# Fitting a nanobody to an SRPBCC family protein

The surface in question combines a helix, stretches of beta strand and neighbouring loops, with aromatic, aliphatic and basic side chains. It belongs to an SRPBCC family protein from a Chloroflexota bacterium.

Target sequence: MAIDTEVSIHIDAPPARVYELVADISRMGEWSPETYRTEWIDEAAGAVPGARFKGYNRYGRIKWATTFEIEAADPGRQLSFATRFGKKTVGTRWSFALRPEGGGTELTQTRENLWTSRVVRGFEAVFMRGHEASFEASMRQTLERIKAAAEAKAAAQA

Starting nanobody: QVQLVESGGGVVQAGGSLRLSCAASGSLSRILASAWYRQAPGNVRRLVAAILEIYDLTNYEDSVRGRFTISRDNAENTVSLQMNSLKPEDTAIYYCNVFVENDDDDDVEESWGQGTQVTVSS

In silico complex, binder last:
């Protein structure tokens, strides 16, 4: 499968500060309209490759949980994680890429569907109508909230 | 290739119970998603219940919620559908659908059962 959604935003803060917000997985519920809670698991304490966290998600009346494993964590440059089930990477890969831009940061978020099944598609068709169409708006909202936080922090420190 | 063996169908009076079972066999390491579908005469096959193991999620079609329970036995590689308080409207061919991963590579394989008839008489 391939990248199915990509959104970008300009943030008036340095890449290192934007990365601090993005990599603090415990704060994902502040940004994402879908993920309402996250927690590091298996004694992980921060974003390093191989660290795992559990995300708790909601869409409409449906709630579900996802175990993710960090794949890349390059401060100021990128963070990526993908669904883990046992020893396999399946489901979805989420990526944040940071690039210096005019004294600030271009933050890009991508969603890649690694595996789709008839069961998942059937479940969504019956119980989660509109979810797939909502990804771009949800991802843009996530980036806008990260932007607001990063720019507020920078203003306070000036 | 994964083979599915369905059992537990039959004829039952309204208000009764049946338990459908779907045993997966063959070269497999883990079930990623399991579902039961049903097809009444003249209708399309519709999702009844699903376990999405990769998302720790179980859900049901509204007409069976509270009456049916889907469950999984990892040791037996079996997915079951307990059907209680059966109604004539539940009469259909029930199909098991399973997605599994192979140990030797990253491929995911979908398999369907042949279907088992459930008939609920009034």
């Amino acid at each position: 499968m391939a990248i199915d959604t990509e959104v970008s935003i300009h943030i008036d803060a340095p890449p290192a500060r934007v990365y601090e917000l993005v990599a603090d997985i415990s704060r994902m519920g502040e940004w994402s309209p879908e993920t309402y809670r996250t927690e590091w698991i298996d004694e992980a304490a921060g974003a390093v490759p191989g660290a795992r966290f559990k995300g708790y998600n909601r869409y409409g009346r449906i709630k579900w949980a996802t175990t993710f494993e960090i794949e890349a964590a390059d401060p100021g440059r990128q963070l990526s994680f993908a669904t883990r089930f046992g020893k396999k990477t399946v489901g979805t890969r989420w990526s944040f890429a940071l690039r210096p831009e005019g004294g600030g940061t271009e933050l890009t978020q991508t969603r890649e569907n690694l595996w789709t099944s008839r069961v998942v598609r059937g479940f969504e068709a019956v119980f989660m109508r509109g979810h797939e169409a909502s990804f771009e708006a949800s991802m843009r909202q996530t980036l806008e909230r990260i932007k607001a936080a990063a720019e507020a922090k920078a203003a306070a420190q000036a | 290739q994964v083979q599915l063996v369905e059992s537990g169908g039959g004829v039952v009076q309204a208000g009764g119970s049946l338990r459908l079972s779907c045993a997966a066999s063959g070269s497999l390491s883990r079930i990623l998603a399991s579902a039961w579908y049903r097809q009444a005469p003249g209708n399309v096959r519709r999702l009844v219940a699903a376990i999405l193991e990769i998302y720790d999620l179980t859900n049901y079609e509204d007409s069976v919620r509270g009456r049916f329970t889907i469950s999984r036995d990892n040791a037996e590689n079996t997915v079951s559908l307990q059907m209680n308080s059966l109604k004539p409207e539940d009469t259909a061919i029930y199909y098991c659908n399973v997605f599994v991963e192979n140990d030797d590579d990253d491929d995911v394989e979908e398999s369907w059962g042949q279907g088992t008839q459930v008939t609920v008489s009034s």

Every structure and binding effect here is a computed estimate, not a measurement. Numbering is sequential along each chain, rather than by an antibody scheme. Substitutions are always in the binder, and each variant faces the baseline, the best design so far. We begin with a nanobody that has no reliable placement on the target.

## 1. Positions 32 and 59

Q: L to I at position 32 (CDR1) and N to M at 59 (CDR2): keep or toss?

A: Either; predicted binding is unaffected, so the baseline stays. The variant does find a placement, with I32 grazing target F85 and M59 against target F123, but these greasy contacts bring no advantage.

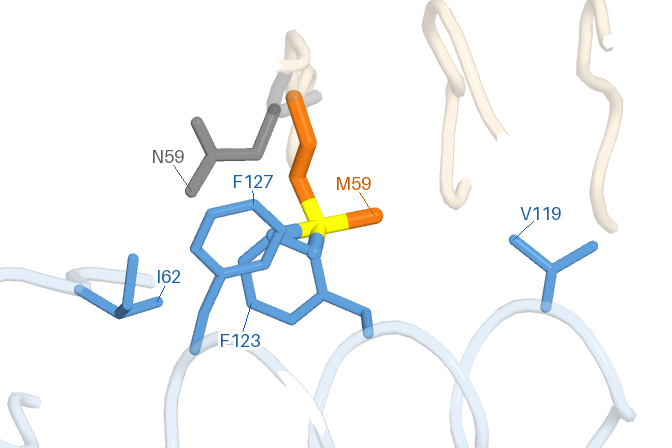
N to M at 59 near target I62, V119, F123 and F127, with the old side chain gray, the new orange and target residues blue. The close-ups each come from a single predicted structure, whose polar contacts are dashed; the text follows the consensus of the predictions, so the two can differ.

## 2. Positions 105 and 108

Q: Evaluate D to Y at position 105 and V to I at 108, both in CDR3: better, worse or equivalent?

A: Equivalent, by prediction, and neither is kept. With both designs uncertainly placed, there are no contacts to interpret.

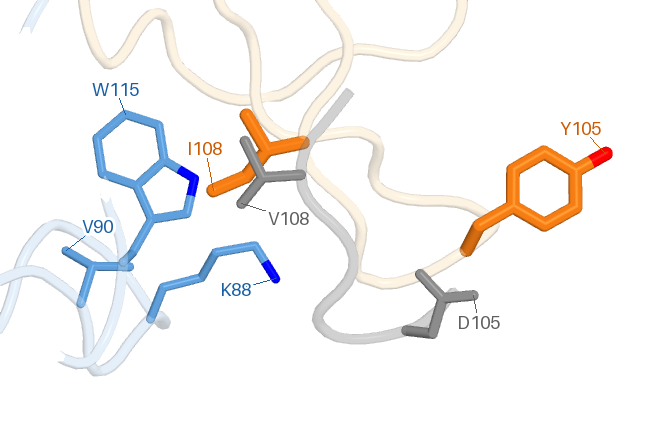
The substitutions at 105 and 108, with target K88, V90 and W115.

## 3. Positions 31 and 54

Q: What's the verdict on I to L at position 31 (CDR1) and I to T at 54 (CDR2)?

A: Indifferent: no real predicted change, so we keep neither. L31 brushes target F85 and T54 meets target F85 and V90, without bettering the unplaced baseline.

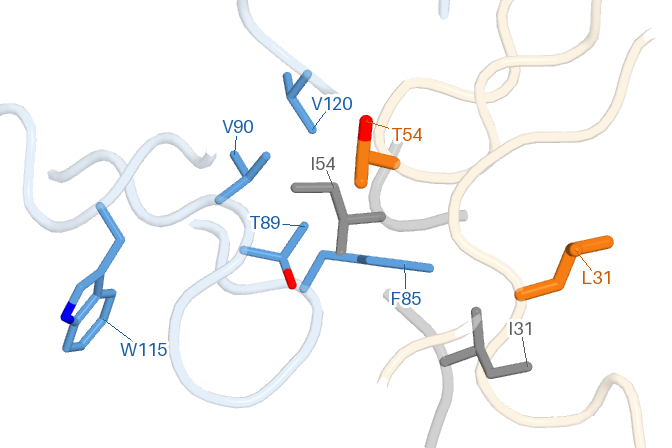
The substitutions at 31 and 54, with target F85, V90 and W115.

## 4. Position 50

Q: A to D at position 50, in CDR2: keep or toss?

A: Toss; predicted binding worsens. Neither design docks convincingly, so contacts cannot tell us why. Perhaps this site tolerates charge poorly.

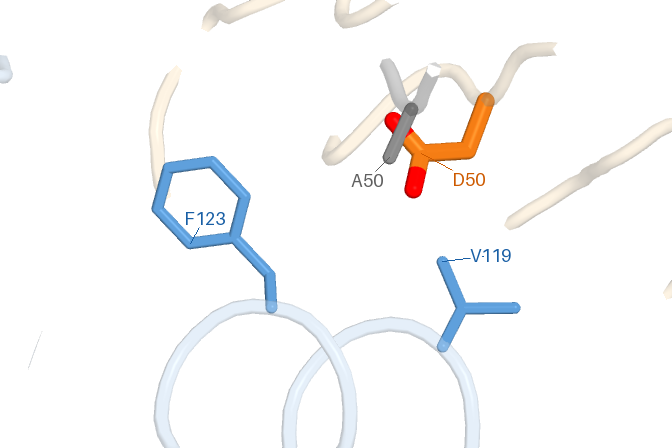
A to D at 50, with target V119 and F123.

## 5. Position 53

Q: Is E to V at position 53, in CDR2, better, worse or equivalent?

A: Equivalent in the model, and the unplaced baseline stands. Valine settles against target F85, a reasonable nonpolar pairing that earns nothing overall.

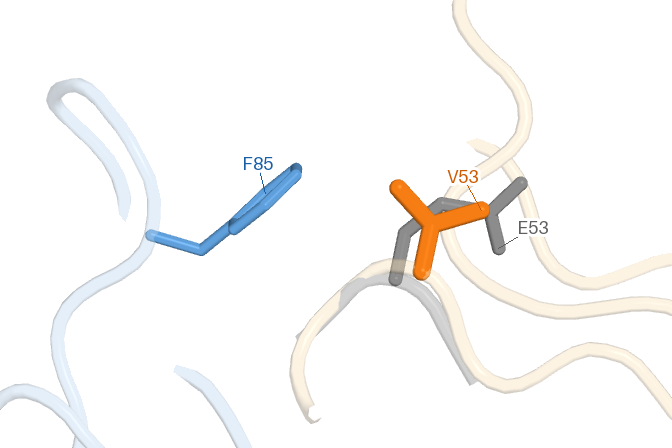
E to V at 53, with target F85.

## 6. Position 108

Q: What's the verdict on V to D at position 108?

A: Favorable: stronger predicted binding, and a new baseline. The nanobody now has a credible placement, with D108 forming a salt bridge to target loop residue K88. Opposite charges may help orient CDR3, something neither valine nor isoleucine could offer.

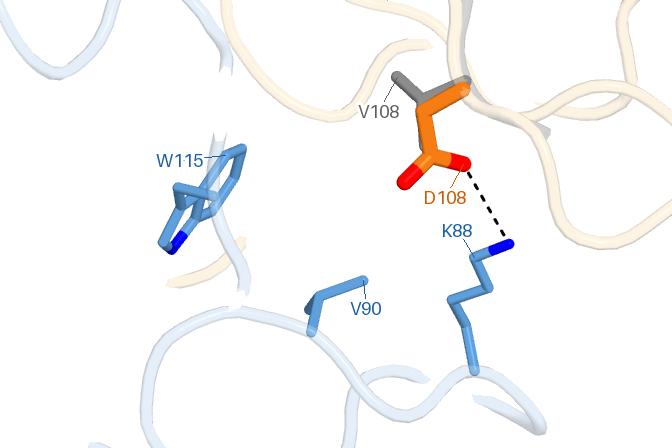
V to D at 108, with target K88, V90 and W115.

## 7. Position 52

Q: L to I at position 52, in CDR2: keep or toss?

A: Either; expected binding is unchanged, and leucine stays. Both isomers rest on V120 and F123 of the target helix, and isoleucine also reaches V119. This nonpolar patch seems to accept either shape.

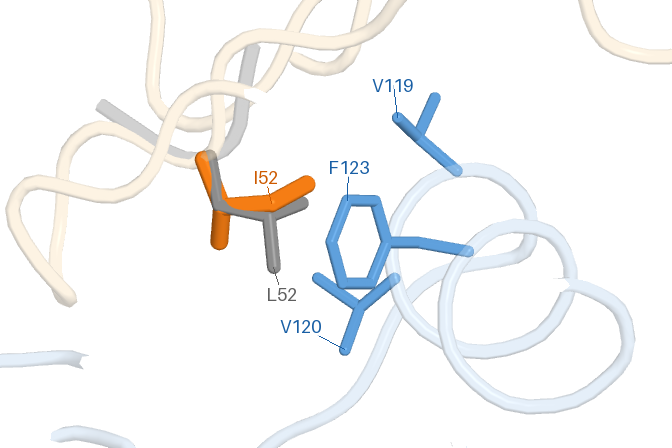
L to I at 52, with target V119, V120 and F123.

## 8. Position 110

Q: Evaluate E to D at position 110, in CDR3: better, worse or equivalent?

A: A far better predicted binder, which we adopt. Glutamate merely leans on target R118. Aspartate, one carbon shorter, contacts target S117 and R118, hydrogen-bonding to S117 and to the backbone of R118 and V119. It plausibly caps the start of the helix, where exposed backbone NH groups welcome a carboxylate.

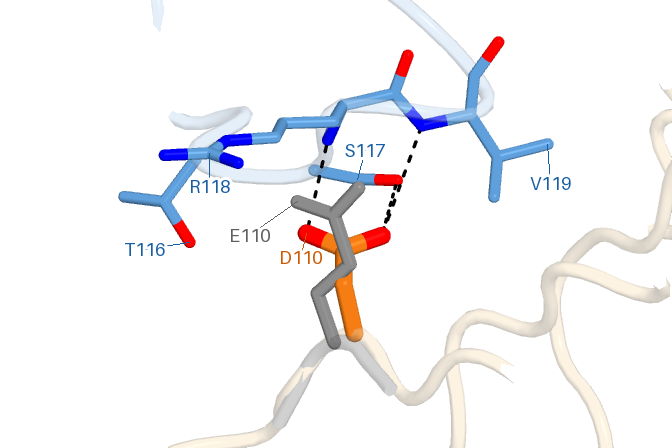
E to D at 110, with target S117, R118 and V119.

## 9. Positions 57 and 99

Q: What's the verdict on L to T at position 57 (CDR2) and F to A at 99 (CDR3)?

A: Favorable: predicted binding strengthens, and both carry forward. T57 gives up leucine's contact with target I62, retains W64 and F123, and hydrogen-bonds to the target's K63 backbone. A99 retains target W115 and V119 but loses S117.

Elsewhere, binder Y55 loses its hydrogen bond to target W115, D108 its bridge to target K88, and D110 its bond to target S117. The new backbone bond may compensate, but we cannot credit either substitution alone.

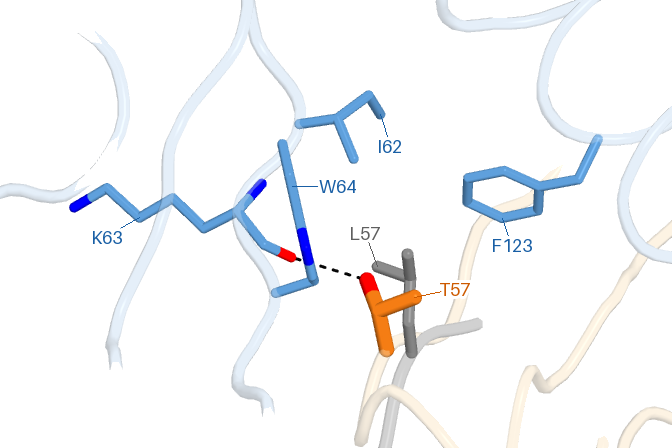
L to T at 57, with target I62, K63, W64 and F123.

## 10. Positions 56 and 102

Q: D to E at position 56 (CDR2) and N to L at 102 (CDR3): keep or toss?

A: Keep both; modelled binding improves. D56 only skims target K54, W64 and A65, whereas the longer E56 forms a salt bridge with K54 and rests on A65. L102 drops asparagine's faint contact with target K88, and binder D108 gains target W115. Glutamate's reach is a plausible cause, though not isolated.

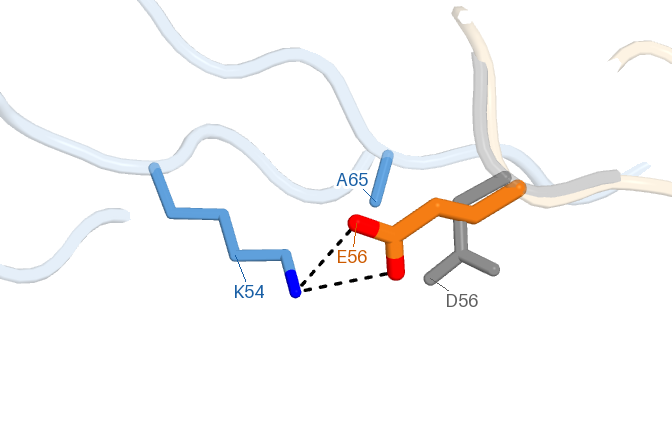
D to E at 56, with target K54 and A65.

## 11. Positions 52 and 110

Q: Are L to N at position 52 and D to N at 110 better, worse or equivalent?

A: Far worse, by prediction, so both go. The placement becomes unreliable. Position 52 loses its greasy match to target V120 and F123, and 110 loses its charge beside target S117 and R118. Either could be responsible.

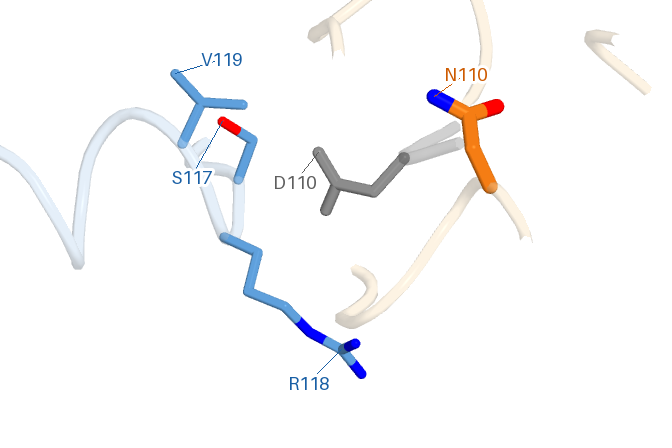
D to N at 110, with the variant laid onto the earlier pose beside target S117, R118 and V119.

## 12. Positions 105 and 108

Q: What's the verdict on D to F at position 105 and D to E at 108?

A: Indifferent: predicted binding holds, as does the baseline. F105 finds no lasting partner where aspartate grazed target K88. E108 keeps target W115 and bridges to K88, so restoring that bridge does not guarantee a gain.

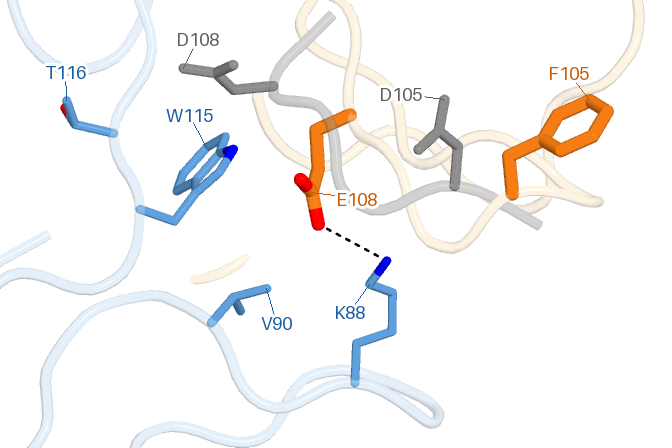
The substitutions at 105 and 108, with target K88, V90 and W115.

## 13. Positions 54 and 103

Q: I to L at position 54 and D to E at 103 (CDR3): keep or toss?

A: Either; computed binding is unaffected, and we leave both behind. L54 holds target F85 and W115 but releases T83 and V90, while 103 loses a glancing contact with target K87. The aromatic contacts may be enough.

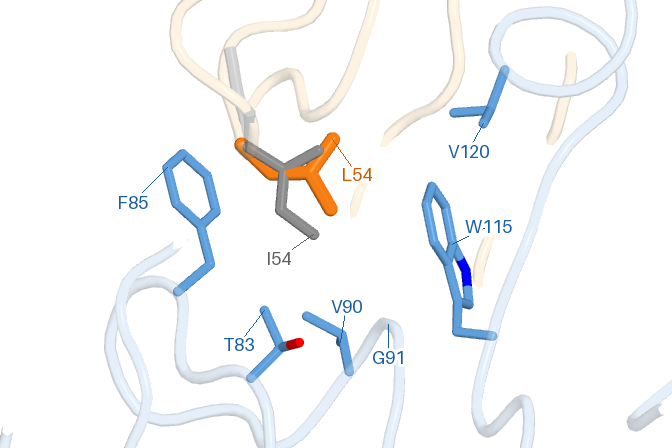
I to L at 54, with target T83, F85, V90 and W115.

## 14. Positions 30 and 98

Q: Evaluate R to A at position 30 (CDR1) and V to Y at 98 (CDR3): better, worse or equivalent?

A: A worse predicted binder, so neither stays. Alanine loses arginine's contacts with target F85 and G86, while Y98, like valine, only grazes target V119. Binder A99 gains V119, but Y55, N97 and D108 lose target V120, V119 and W115, respectively. Both the shortened and the enlarged side chain may contribute.

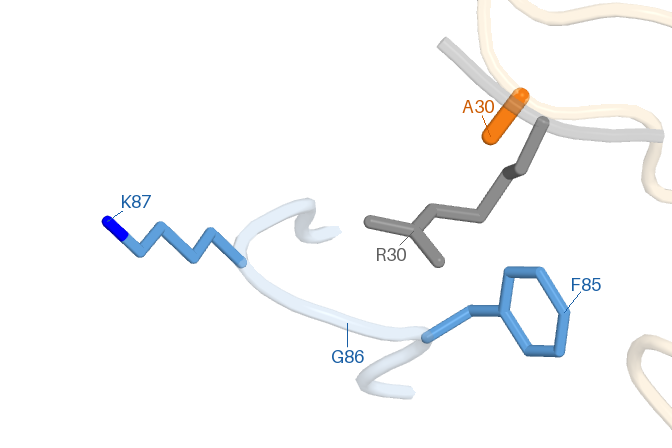
R to A at 30, with target F85, G86 and K87.

## 15. Positions 35 and 57

Q: What's the verdict on A to I at position 35 (CDR1) and T to D at 57?

A: Unfavorable: much weaker predicted binding, and we discard both. I35 presses on target V119, G122 and F123, where alanine only brushed V119. D57 loses the bond to target K63's backbone and the contacts with W64 and F123. Binder D105 gains a bridge to target K88, but R30 and I54 lose target F85 and V90. Bulk at 35 or charge at 57 may shift the fit.

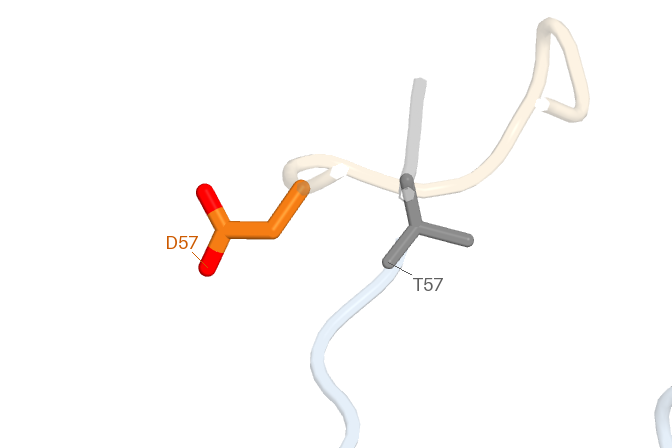
T to D at 57, with the old binder laid onto the new pose and no target residue near enough to draw.

## 16. Positions 57 and 101

Q: T to G at position 57 and E to D at 101 (CDR3): keep or toss?

A: Toss; predicted binding falls sharply. Glycine loses all threonine's contacts, and the shorter D101 scarcely reaches target K88. Binder Y55 gains target F123 and a hydrogen bond to E124, but loses V120 and its backbone bond with A65; binder R30 loses target F85. Removing threonine again coincides with a large loss, though again with a second substitution.

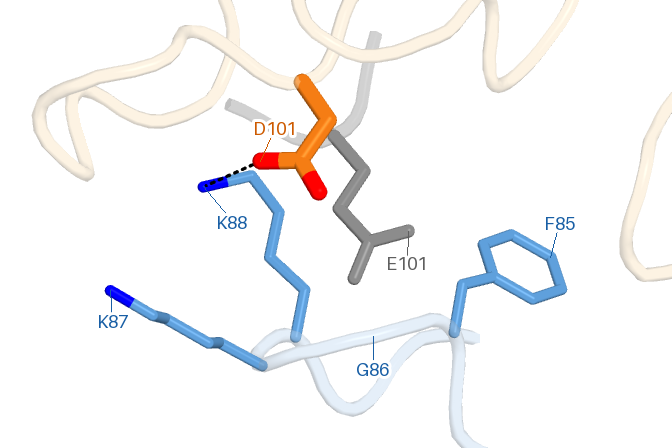
E to D at 101, with target F85, G86, K87 and K88.

## What this target wants

Variant 10 is the overall best, with a confidently modelled interface and far better predicted binding than the start. It carries E56, T57, A99, L102, D108 and D110.

Final nanobody: QVQLVESGGGVVQAGGSLRLSCAASGSLSRILASAWYRQAPGNVRRLVAAILEIYETTNYEDSVRGRFTISRDNAENTVSLQMNSLKPEDTAIYYCNVAVELDDDDDDEDSWGQGTQVTVSS

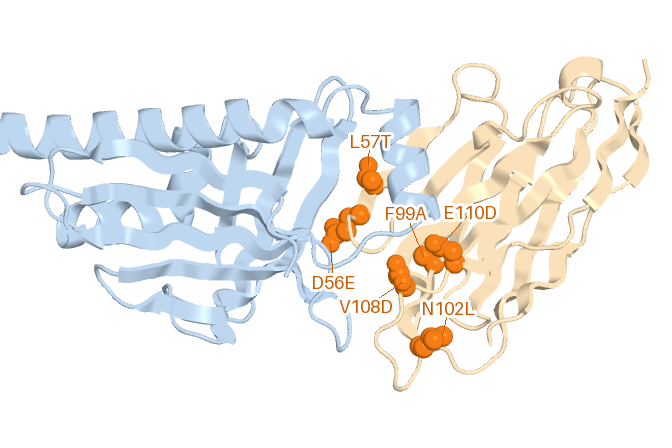
The final complex, with the target pale blue, the binder pale orange and changed side chains as orange spheres.

The predictions favor a nonpolar centre: binder A33, L47, A50 and L52 cover the target helix from V119 to F127, while L32 and I54 meet target F85 and W115. Leucine or isoleucine serves at 52 and 54.

Around this centre, they favor precisely sized polar groups. Aspartate at 110, beside target S117 and R118, gives the clearest single gain, and aspartate beats valine at 108, near target K88 and W115. With less certainty, they favor glutamate at 56 for target K54, and threonine at 57, which joins binder Y55 in bonding to the target strand's backbone.

They disfavor aspartate at 50. From paired substitutions only, they also caution against asparagine at 52 or 110, aspartate or glycine at 57, shortening 30 or 101, and adding bulk at 35 or 98.